The target is thioredoxin from Mycobacteriaceae: MTTQDITAERFNETIINNEIVLVDFWASWCGPCRAFAPTFAASSEKHPDVVHAKVDTEAEQQLAAAADIRSIPTLMAFKKGKLVFNQAGALPPAALEELVQKVKEFDIDAAMAEQENGQPE

The starting binder is a nanobody, numbered sequentially along its chain: QVQLVESGGGLVQPGGRLRLSCAASGFTRRIVLMQWYRQSPGTERELVAAIWTLNGETDYGDSVKGRFTISRDNAKTTVYLEMNSLKPEDTATYYCSAISNLKRYWGRGTQVTVSS

This is the structural model for those sequences.
């Protein structure tokens, strides 16, 4: 129900073990990151079925490099262990809420499945 | 303006090889998934191969597994399909697809014909 600070060592298990994970890549020196933090925290309380993870890019420099983080804040969304959203920049509260709803609605299985292409609506 | 452009299709003998390319341009949000689909007339589109851009994980349709390989250029948003041991049933229009910002985009396709 609240945000989780995660390390590189726990990153993959967090992504794999939860249906939907949002990841906020941030750093303490980053003003826009600090301004976004309350919005991300409020979302975590509204959506207990969605993991809201935070990665400190100063502490986790190798993870940030592997994730190709080029600016912060960066917000990623994972569904069923797969990256489905990746954008630099903070989101206003309404846009973050819209993102959460779109991730919940996104049919990752249809995007990947041969059988889904054979199943007309 | 988002664009996916396929190239490398053509006519090839059974047992032959082709390499398809798909160049992506105009995307303002990062692409998270790139795929190849194919379609013969009168059939539904079929997933051929997929590559996830973050970790390079790949998936293949059962009919092409072991014969086709998907890859991408590290520095560019270009994806490739290496097609080996081609069979007449591989004849189709091949489409590049990309997922970005929770939306699917399609290329125009390139024709592959496997015939003696």
């Amino acid at each position: 129900m609240t945000t989780q600070d995660i390390t590189a060592e726990r990153f993959n298990e967090t992504i794999i073990n939860n249906e939907i994970v949002l990841v906020d890549f941030w750093a303490s020196w980053c003003g826009p990151c600090r301004a976004f933090a309350p919005t991300f925290a409020a979302s975590s309380e509204k959506h207990p079925d969605v993991v809201h993870a935070k990665v400190d890019t100063e502490a986790e420099q190798q993870l940030a490099a592997a994730a190709d983080i080029r600016s912060i804040p960066t917000l990623m969304a994972f569904k069923k262990g797969k990256l489905v959203f990746n954008q630099a920049g903070a989101l206003p509260p309404a846009a973050l809420e819209e993102l959460v709803q779109k991730v919940k609605e996104f049919d990752i299985d249809a995007a990947m499945a041969e059988q889904e292409n054979g199943q007309p609506e | 303006q988002v664009q996916l452009v396929e190239s490398g299709g053509g006519l090839v003998q059974p047992g032959g090889r082709l390499r398809l390319s798909c160049a992506a341009s105009g995307f303002t949000r990062r692409i998270v998934l790139m795929q190849w689909y194919r379609q013969s007339p009168g059939t539904e589109r079929e997933l051929v191969a997929a590559i996830w851009t973050l970790n390079g994980e790949t998936d293949y349709g059962d009919s092409v597994k072991g014969r086709f390989t998907i890859s991408r250029d590290n520095a560019k948003t270009t994806v490739y399909l290496e097609m080996n041991s081609l069979k007449p049933e591989d004849t189709a229009t091949y489409y590049c697809s990309a997922i970005s910002n929770l939306k699917r985009y399609w290329g125009r396709g390139t024709q592959v014909t496997v015939s003696s």

All structures and outcomes here are computed, so each verdict reflects a prediction about the interface and none comes from an experiment.

## Asp59→Leu/Leu102→Met

The first variant combines Asp59→Leu in the binder's CDR2 loop with Leu102→Met in CDR3, and the modelled interaction gets much weaker. In the starting design, Asp59 rests against target Met112, while Leu102 sits among target Val84, Lys102, Val103 and Phe106. The variant has no reliably predicted binding mode, and the loss cannot be assigned to either replacement alone.

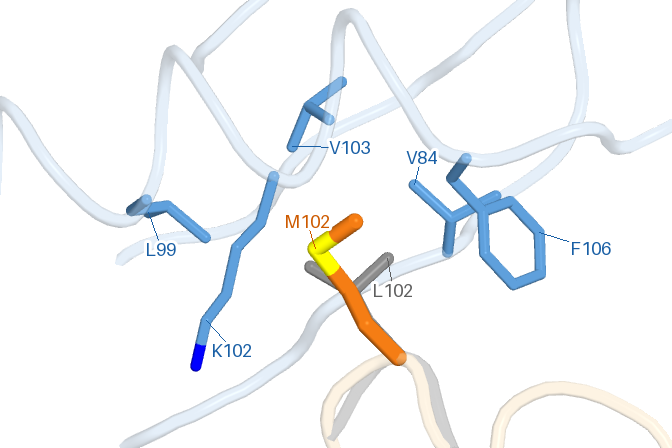
Leu102→Met, laid onto the earlier design's pose near target Val84, Val103 and Phe106, with the old side chain gray, the new one orange and target residues blue. Only one of the repeated predictions is pictured each time, with dashes for its possible hydrogen bonds; a bond that most other predictions lack is treated as absent in the text.

## Arg30→Tyr/Leu102→Trp

Arg30→Tyr/Leu102→Trp is predicted to be beneficial. In CDR1, Arg30 forms a salt bridge with target Asp68 but also lies near the like-charged Arg70. Tyrosine gives up both relationships and lies against target Leu83 and Asn86.

Trp102 keeps the leucine's partners and adds target Phe85 and Leu99, suggesting that its broad ring fills this largely hydrophobic patch between strand and helix more completely. The replacements cannot be separated here, and both enter the running best.

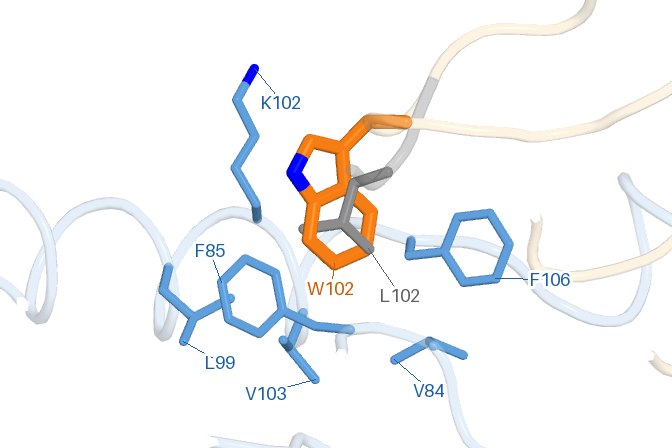
Leu102→Trp with target Val84, Phe85, Leu99, Lys102, Val103 and Phe106.

## Trp52→Tyr

The predicted effect of Trp52→Tyr is strongly negative. This CDR2 tryptophan touches target Lys82, Ile108 and Met112, and with tyrosine the complex no longer settles into a trustworthy pose. An aromatic ring alone is apparently insufficient, perhaps because the smaller, more polar one cannot cover the same surface.

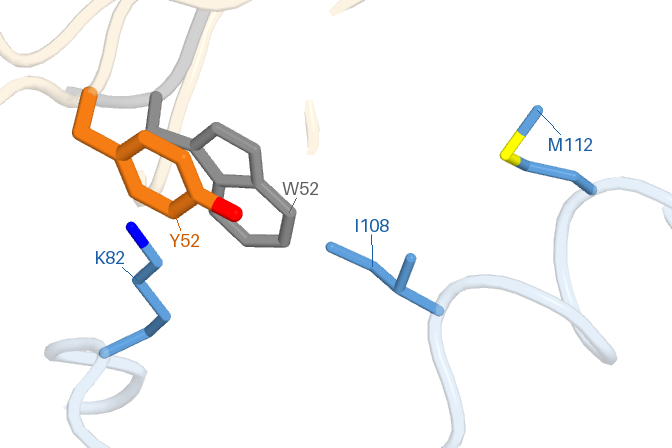
Trp52→Tyr beside target Lys82, Ile108 and Met112.

## Asp59→Leu

With Asp59→Leu on its own, the modelled interaction gets much weaker. Leucine touches target Met112 just as aspartate does, but the binder shifts. Its framework residues Tyr37 and Arg45 lose their hold on target Ala113 and Glu116, near the C terminus. Placing a hydrophobic side chain beside methionine sounds favorable, and the local contact does not explain why it fares so poorly.

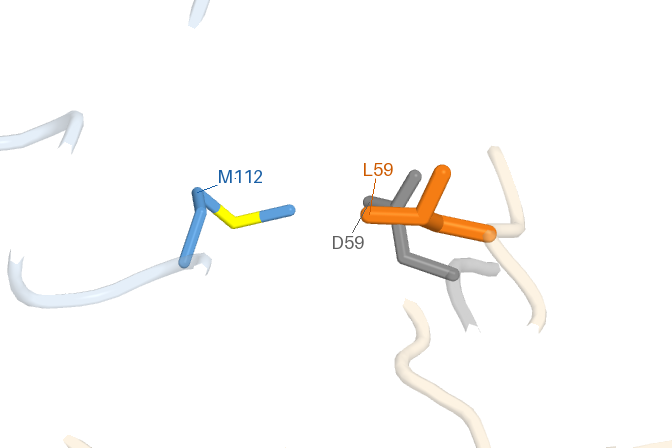
Asp59→Leu next to target Met112.

## Trp52→Asp

Trp52→Asp is predicted to be highly deleterious, leaving no dependable model of the complex. Aspartate could in principle pair with target Lys82, but it offers little to the nonpolar Ile108 and Met112. Together with the tyrosine result, this suggests that the site relies on tryptophan's large hydrophobic face.

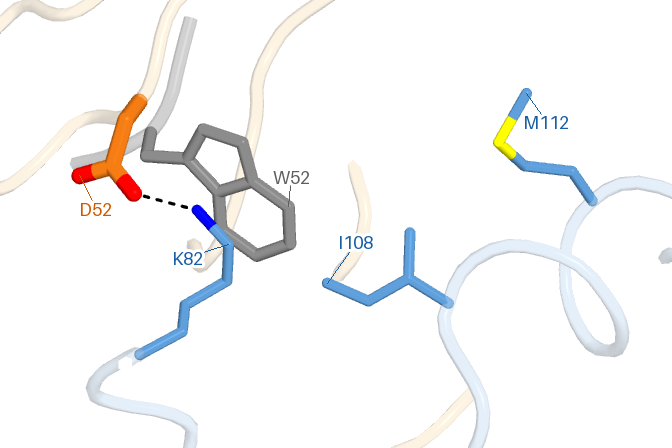
Trp52→Asp with target Lys82, Ile108 and Met112.

## Ile99→Arg

Ile99→Arg, in CDR3, is predicted to be neutral. Isoleucine touches target Phe106 and Ala111, whereas arginine retains only Phe106, possibly through the hydrocarbon part of its side chain. Small contact gains elsewhere, including binder Leu33 against target Met112, may compensate. The running best keeps Ile99.

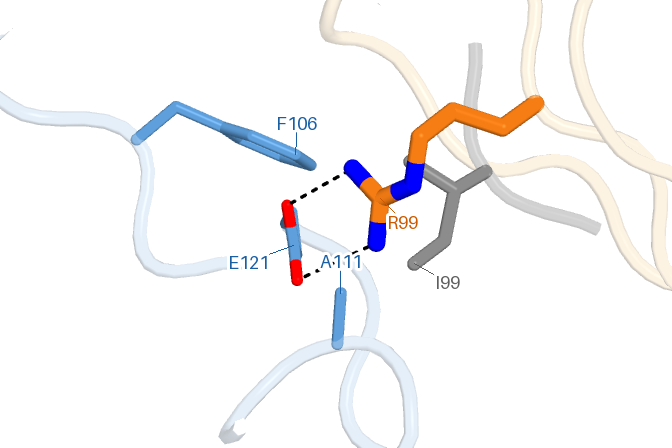
Ile99→Arg with target Phe106, Ala111 and Glu121.

## Trp102→Gln

After Trp102→Gln, the modelled interaction is far weaker, and the binder cannot be placed with confidence. The tryptophan spans the target patch running from Val84 and Phe85 to Phe106. A slimmer side chain ending in a polar amide is probably a poor cover for that greasy surface.

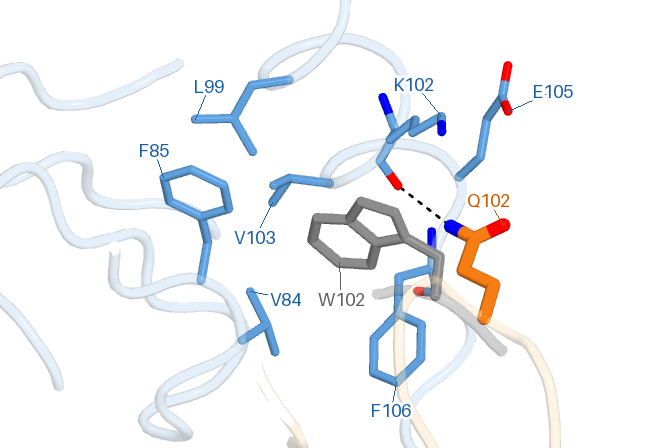
Trp102→Gln among target Val84, Phe85, Leu99, Val103 and Phe106.

## Gln35→Arg

Gln35→Arg has a large negative predicted effect. Gln35, at the end of CDR1, hydrogen bonds to the backbone of target Ala111. Arginine can also donate hydrogen bonds, but it is longer and charged, and may not fit this close approach to the main chain. No credible pose emerges to check that idea.

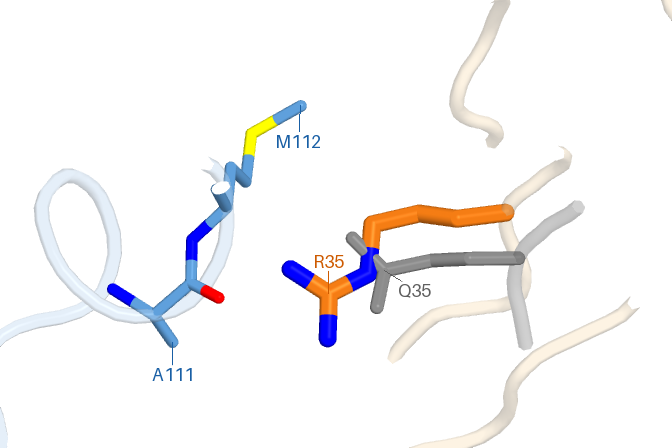
Gln35→Arg near target Ala111 and Met112.

## Gln35→Tyr/Asp59→Glu

The pair Gln35→Tyr/Asp59→Glu is predicted to be deleterious. Tyr35 trades the hydrogen bond to target Ala111 for one to the backbone of Met112, and also leans on that residue. Glu59 has no stable partner, although aspartate reached Met112.

The binder shifts, gaining contact with target Ile108 while its framework lets go of Ala113 and Glu116. Either replacement could be responsible, so all we learn is that a new hydrogen bond and extra packing need not add up to a better interface.

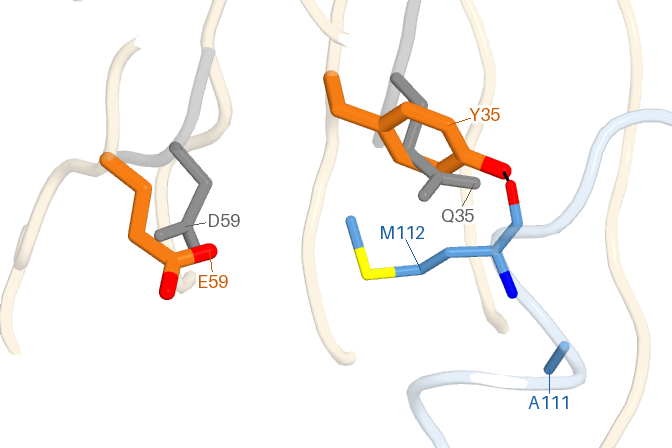
Gln35→Tyr/Asp59→Glu with target Ala111 and Met112.

## Ala50→Leu

Ala50→Leu makes the modelled interaction stronger and joins the running best. Both versions of this CDR2 residue touch target Met112, but leucine presumably fills more of the space around the methionine. Binder Arg104 also gains a hydrogen bond to the backbone of target Ala110.

The framework contacts with target Ala113 and Glu116 disappear here too. They are evidently dispensable in this design, which cautions against blaming the position 59 variants' results on that loss alone.

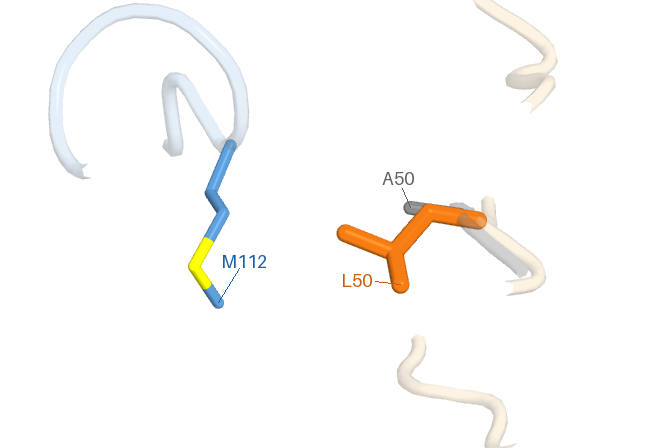
Ala50→Leu against target Met112.

## Tyr30→Phe/Leu50→Ile

For Tyr30→Phe/Leu50→Ile, the predicted effect is strongly negative. Phe30 keeps tyrosine's contacts with target Leu83 and Asn86 and adds Val84 and Phe85. Ile50 still meets Met112, but binder Arg104 loses its bond to target Ala110.

The contacts barely account for so large a drop. The missing hydroxyl or isoleucine's branching near the backbone could matter, and this variant cannot distinguish them.

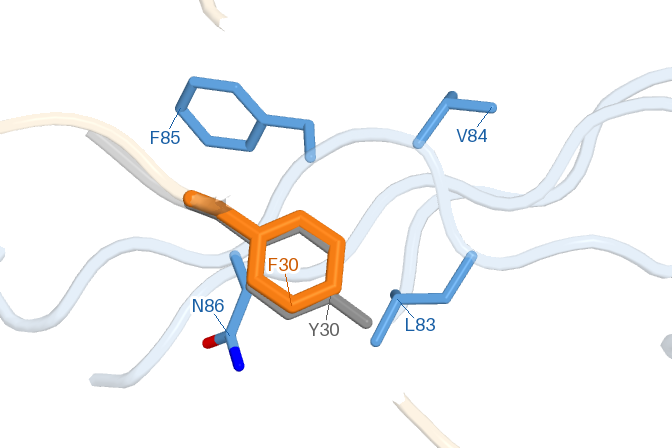
Tyr30→Phe along target Leu83, Val84, Phe85 and Asn86.

## Tyr30→Arg

Restoring the starting residue with Tyr30→Arg weakens the modelled interaction. Arginine recovers its salt bridge and backbone hydrogen bond with target Asp68, and binder Arg29 again bonds to target Gln87. However, position 30 leaves target Leu83 and brings a positive charge back near Arg70.

This isolates a benefit of Tyr30, which stays. A neutral ring on the strand seems to be worth more than a salt bridge with a repulsive neighbor.

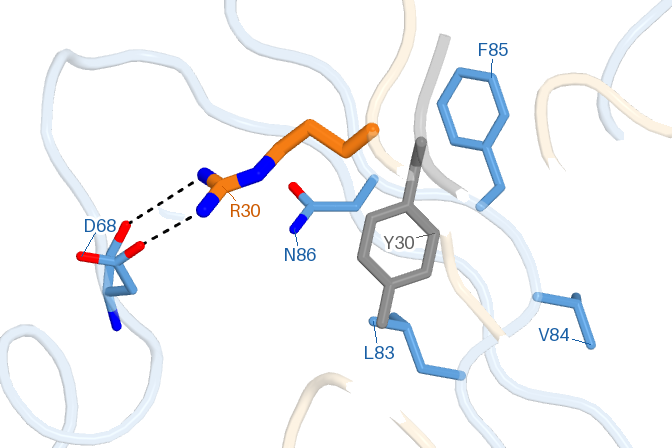
Tyr30→Arg with target Asp68 and the stretch from Leu83 to Asn86.

## Leu54→Gln/Trp102→Asn

Leu54→Gln/Trp102→Asn is predicted to be deleterious. In CDR2, Gln54 touches target Leu83 as the leucine does. Asn102 hydrogen bonds to the backbone of target Lys102 and still reaches Phe106, but abandons Val84, Phe85, Leu99 and Val103. That lost hydrophobic coverage is a plausible cause, although the glutamine may contribute as well.

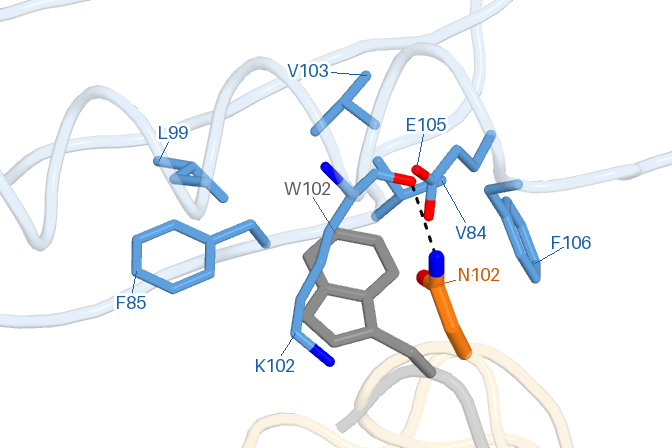
Trp102→Asn with target Val84, Phe85, Leu99, Lys102, Val103 and Phe106.

## Glu57→Ile

The modelled interaction gets much weaker with Glu57→Ile, and the binder's placement becomes uncertain. Glu57, in CDR2, forms a salt bridge with target Lys82, the same lysine that binder Trp52 lies against. Isoleucine cannot complement its charge, so the result suggests that this ion pair helps anchor the loop.

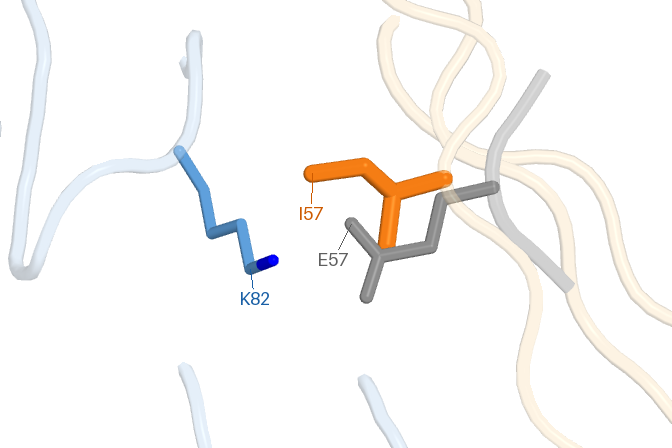
Glu57→Ile beside target Lys82.

## Arg104→Ser

Arg104→Ser is predicted to be strongly deleterious. From CDR3, the arginine hydrogen bonds to the backbones of target Ala110 and Ala111 at the end of a helix, where exposed carbonyls generally welcome a positive donor.

The much shorter serine bonds to target Glu114 instead. The pose moves, separating binder Gln35 from target Ala111 and binder Leu50 from target Met112. Arginine's reach probably helps keep this whole segment in position.

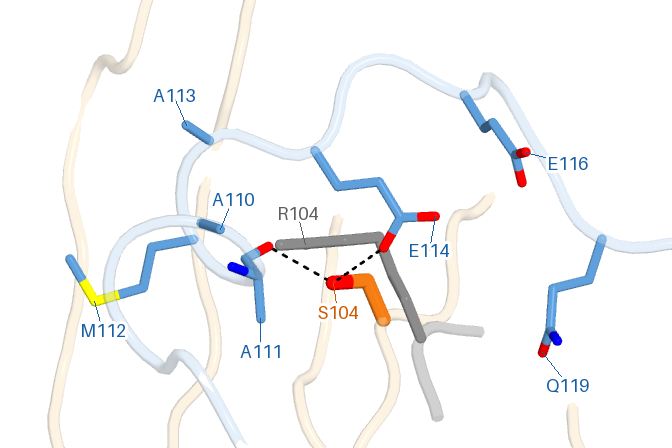
Arg104→Ser with target Ala110, Ala111, Met112 and Glu114.

## Trp102→Leu

Returning to the starting residue with Trp102→Leu has a negative predicted effect. Leucine holds on to target Val84, Lys102, Val103 and Phe106 but does not reach Phe85 or Leu99, and contacts regained by CDR1 and CDR2 fail to compensate. Tryptophan therefore makes its own contribution and is retained. Size appears to matter here as well as hydrophobicity.

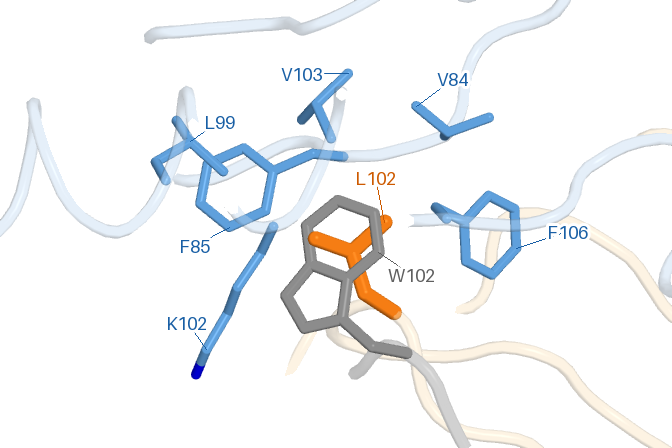
Trp102→Leu with target Val84, Phe85, Leu99, Lys102, Val103 and Phe106.

## Leu54→Phe

With Leu54→Phe, the modelled interaction gets stronger. In the running best, Leu54 touches only target Leu83. Phenylalanine keeps that contact and extends to Ala67 and Phe78, which the leucine reached in the starting design. The larger ring likely spans this nonpolar cluster more easily, and it is carried forward.

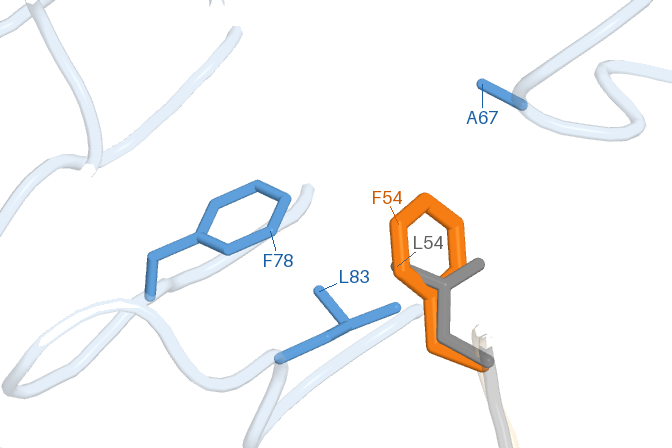
Leu54→Phe with target Ala67, Phe78 and Leu83.

## Tyr30→Trp/Ile99→Phe

Tyr30→Trp/Ile99→Phe has a strongly negative predicted effect. Trp30 touches the same target residues as tyrosine, Leu83 and Asn86. Phe99 keeps target Phe106 but loses Ala111, and binder Arg104 no longer bonds to target Ala110. The added bulk finds no new partners and may disturb the fit at the helix end, though neither replacement can be singled out.

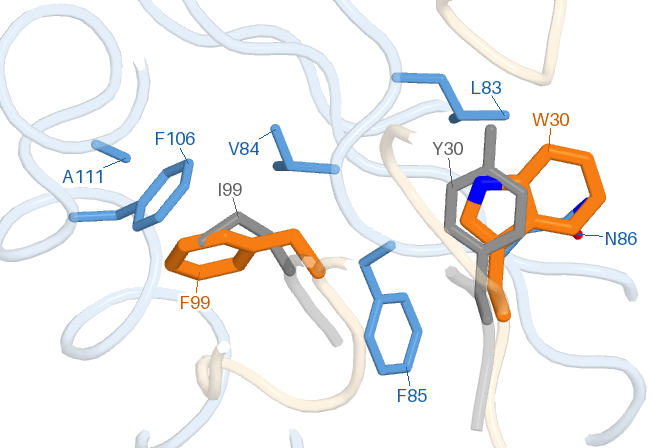
Tyr30→Trp/Ile99→Phe with target Leu83, Asn86, Phe106 and Ala111.

## The overall best

The best design carries Arg30→Tyr/Ala50→Leu/Leu54→Phe/Leu102→Trp. Its interface is predicted with confidence, and its modelled interaction is far stronger than that of the starting nanobody.

Its sequence is: QVQLVESGGGLVQPGGRLRLSCAASGFTRYIVLMQWYRQSPGTERELVALIWTFNGETDYGDSVKGRFTISRDNAKTTVYLEMNSLKPEDTATYYCSAISNWKRYWGRGTQVTVSS

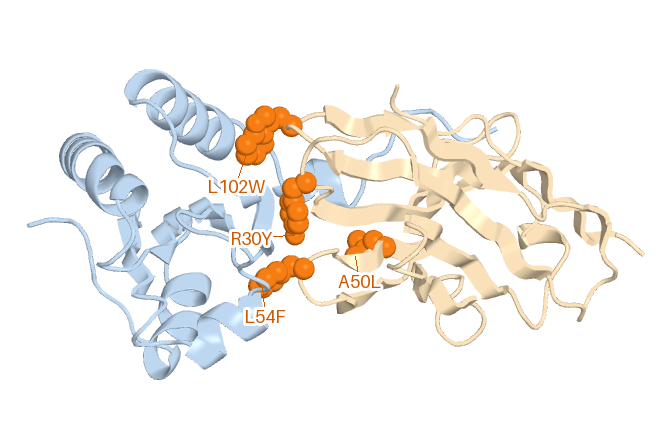
The final complex, with the target pale blue, the binder pale orange and the side chains that differ from the start as orange spheres.

## What this target wants

The predictions favor generous hydrophobic coverage, matched to each patch. Binder Trp102 covers target Val84, Phe85, Leu99, Val103 and Phe106, while Trp52 spans Lys82, Ile108 and Met112. Binder Leu50 adds bulk against target Met112, Phe54 meets Ala67, Phe78 and Leu83, and Tyr30 lies on Leu83 and Asn86.

They also favor keeping specific polar anchors: an acidic side chain at binder position 57 for target Lys82, and the hydrogen bond donors Gln35 and Arg104 for the target backbone from Ala110 to Met112. Asp59 is best left alone, although its contacts do not reveal why, while position 99 accepts either isoleucine or arginine.

The models argue against shrinking either tryptophan, stripping the charge from position 57, shortening Arg104, or putting arginine at position 30 or 35. They give no blanket reward for bulk or for similar-looking side chains. Larger residues are favored where there is nonpolar target surface left to cover and the polar anchors stay in place.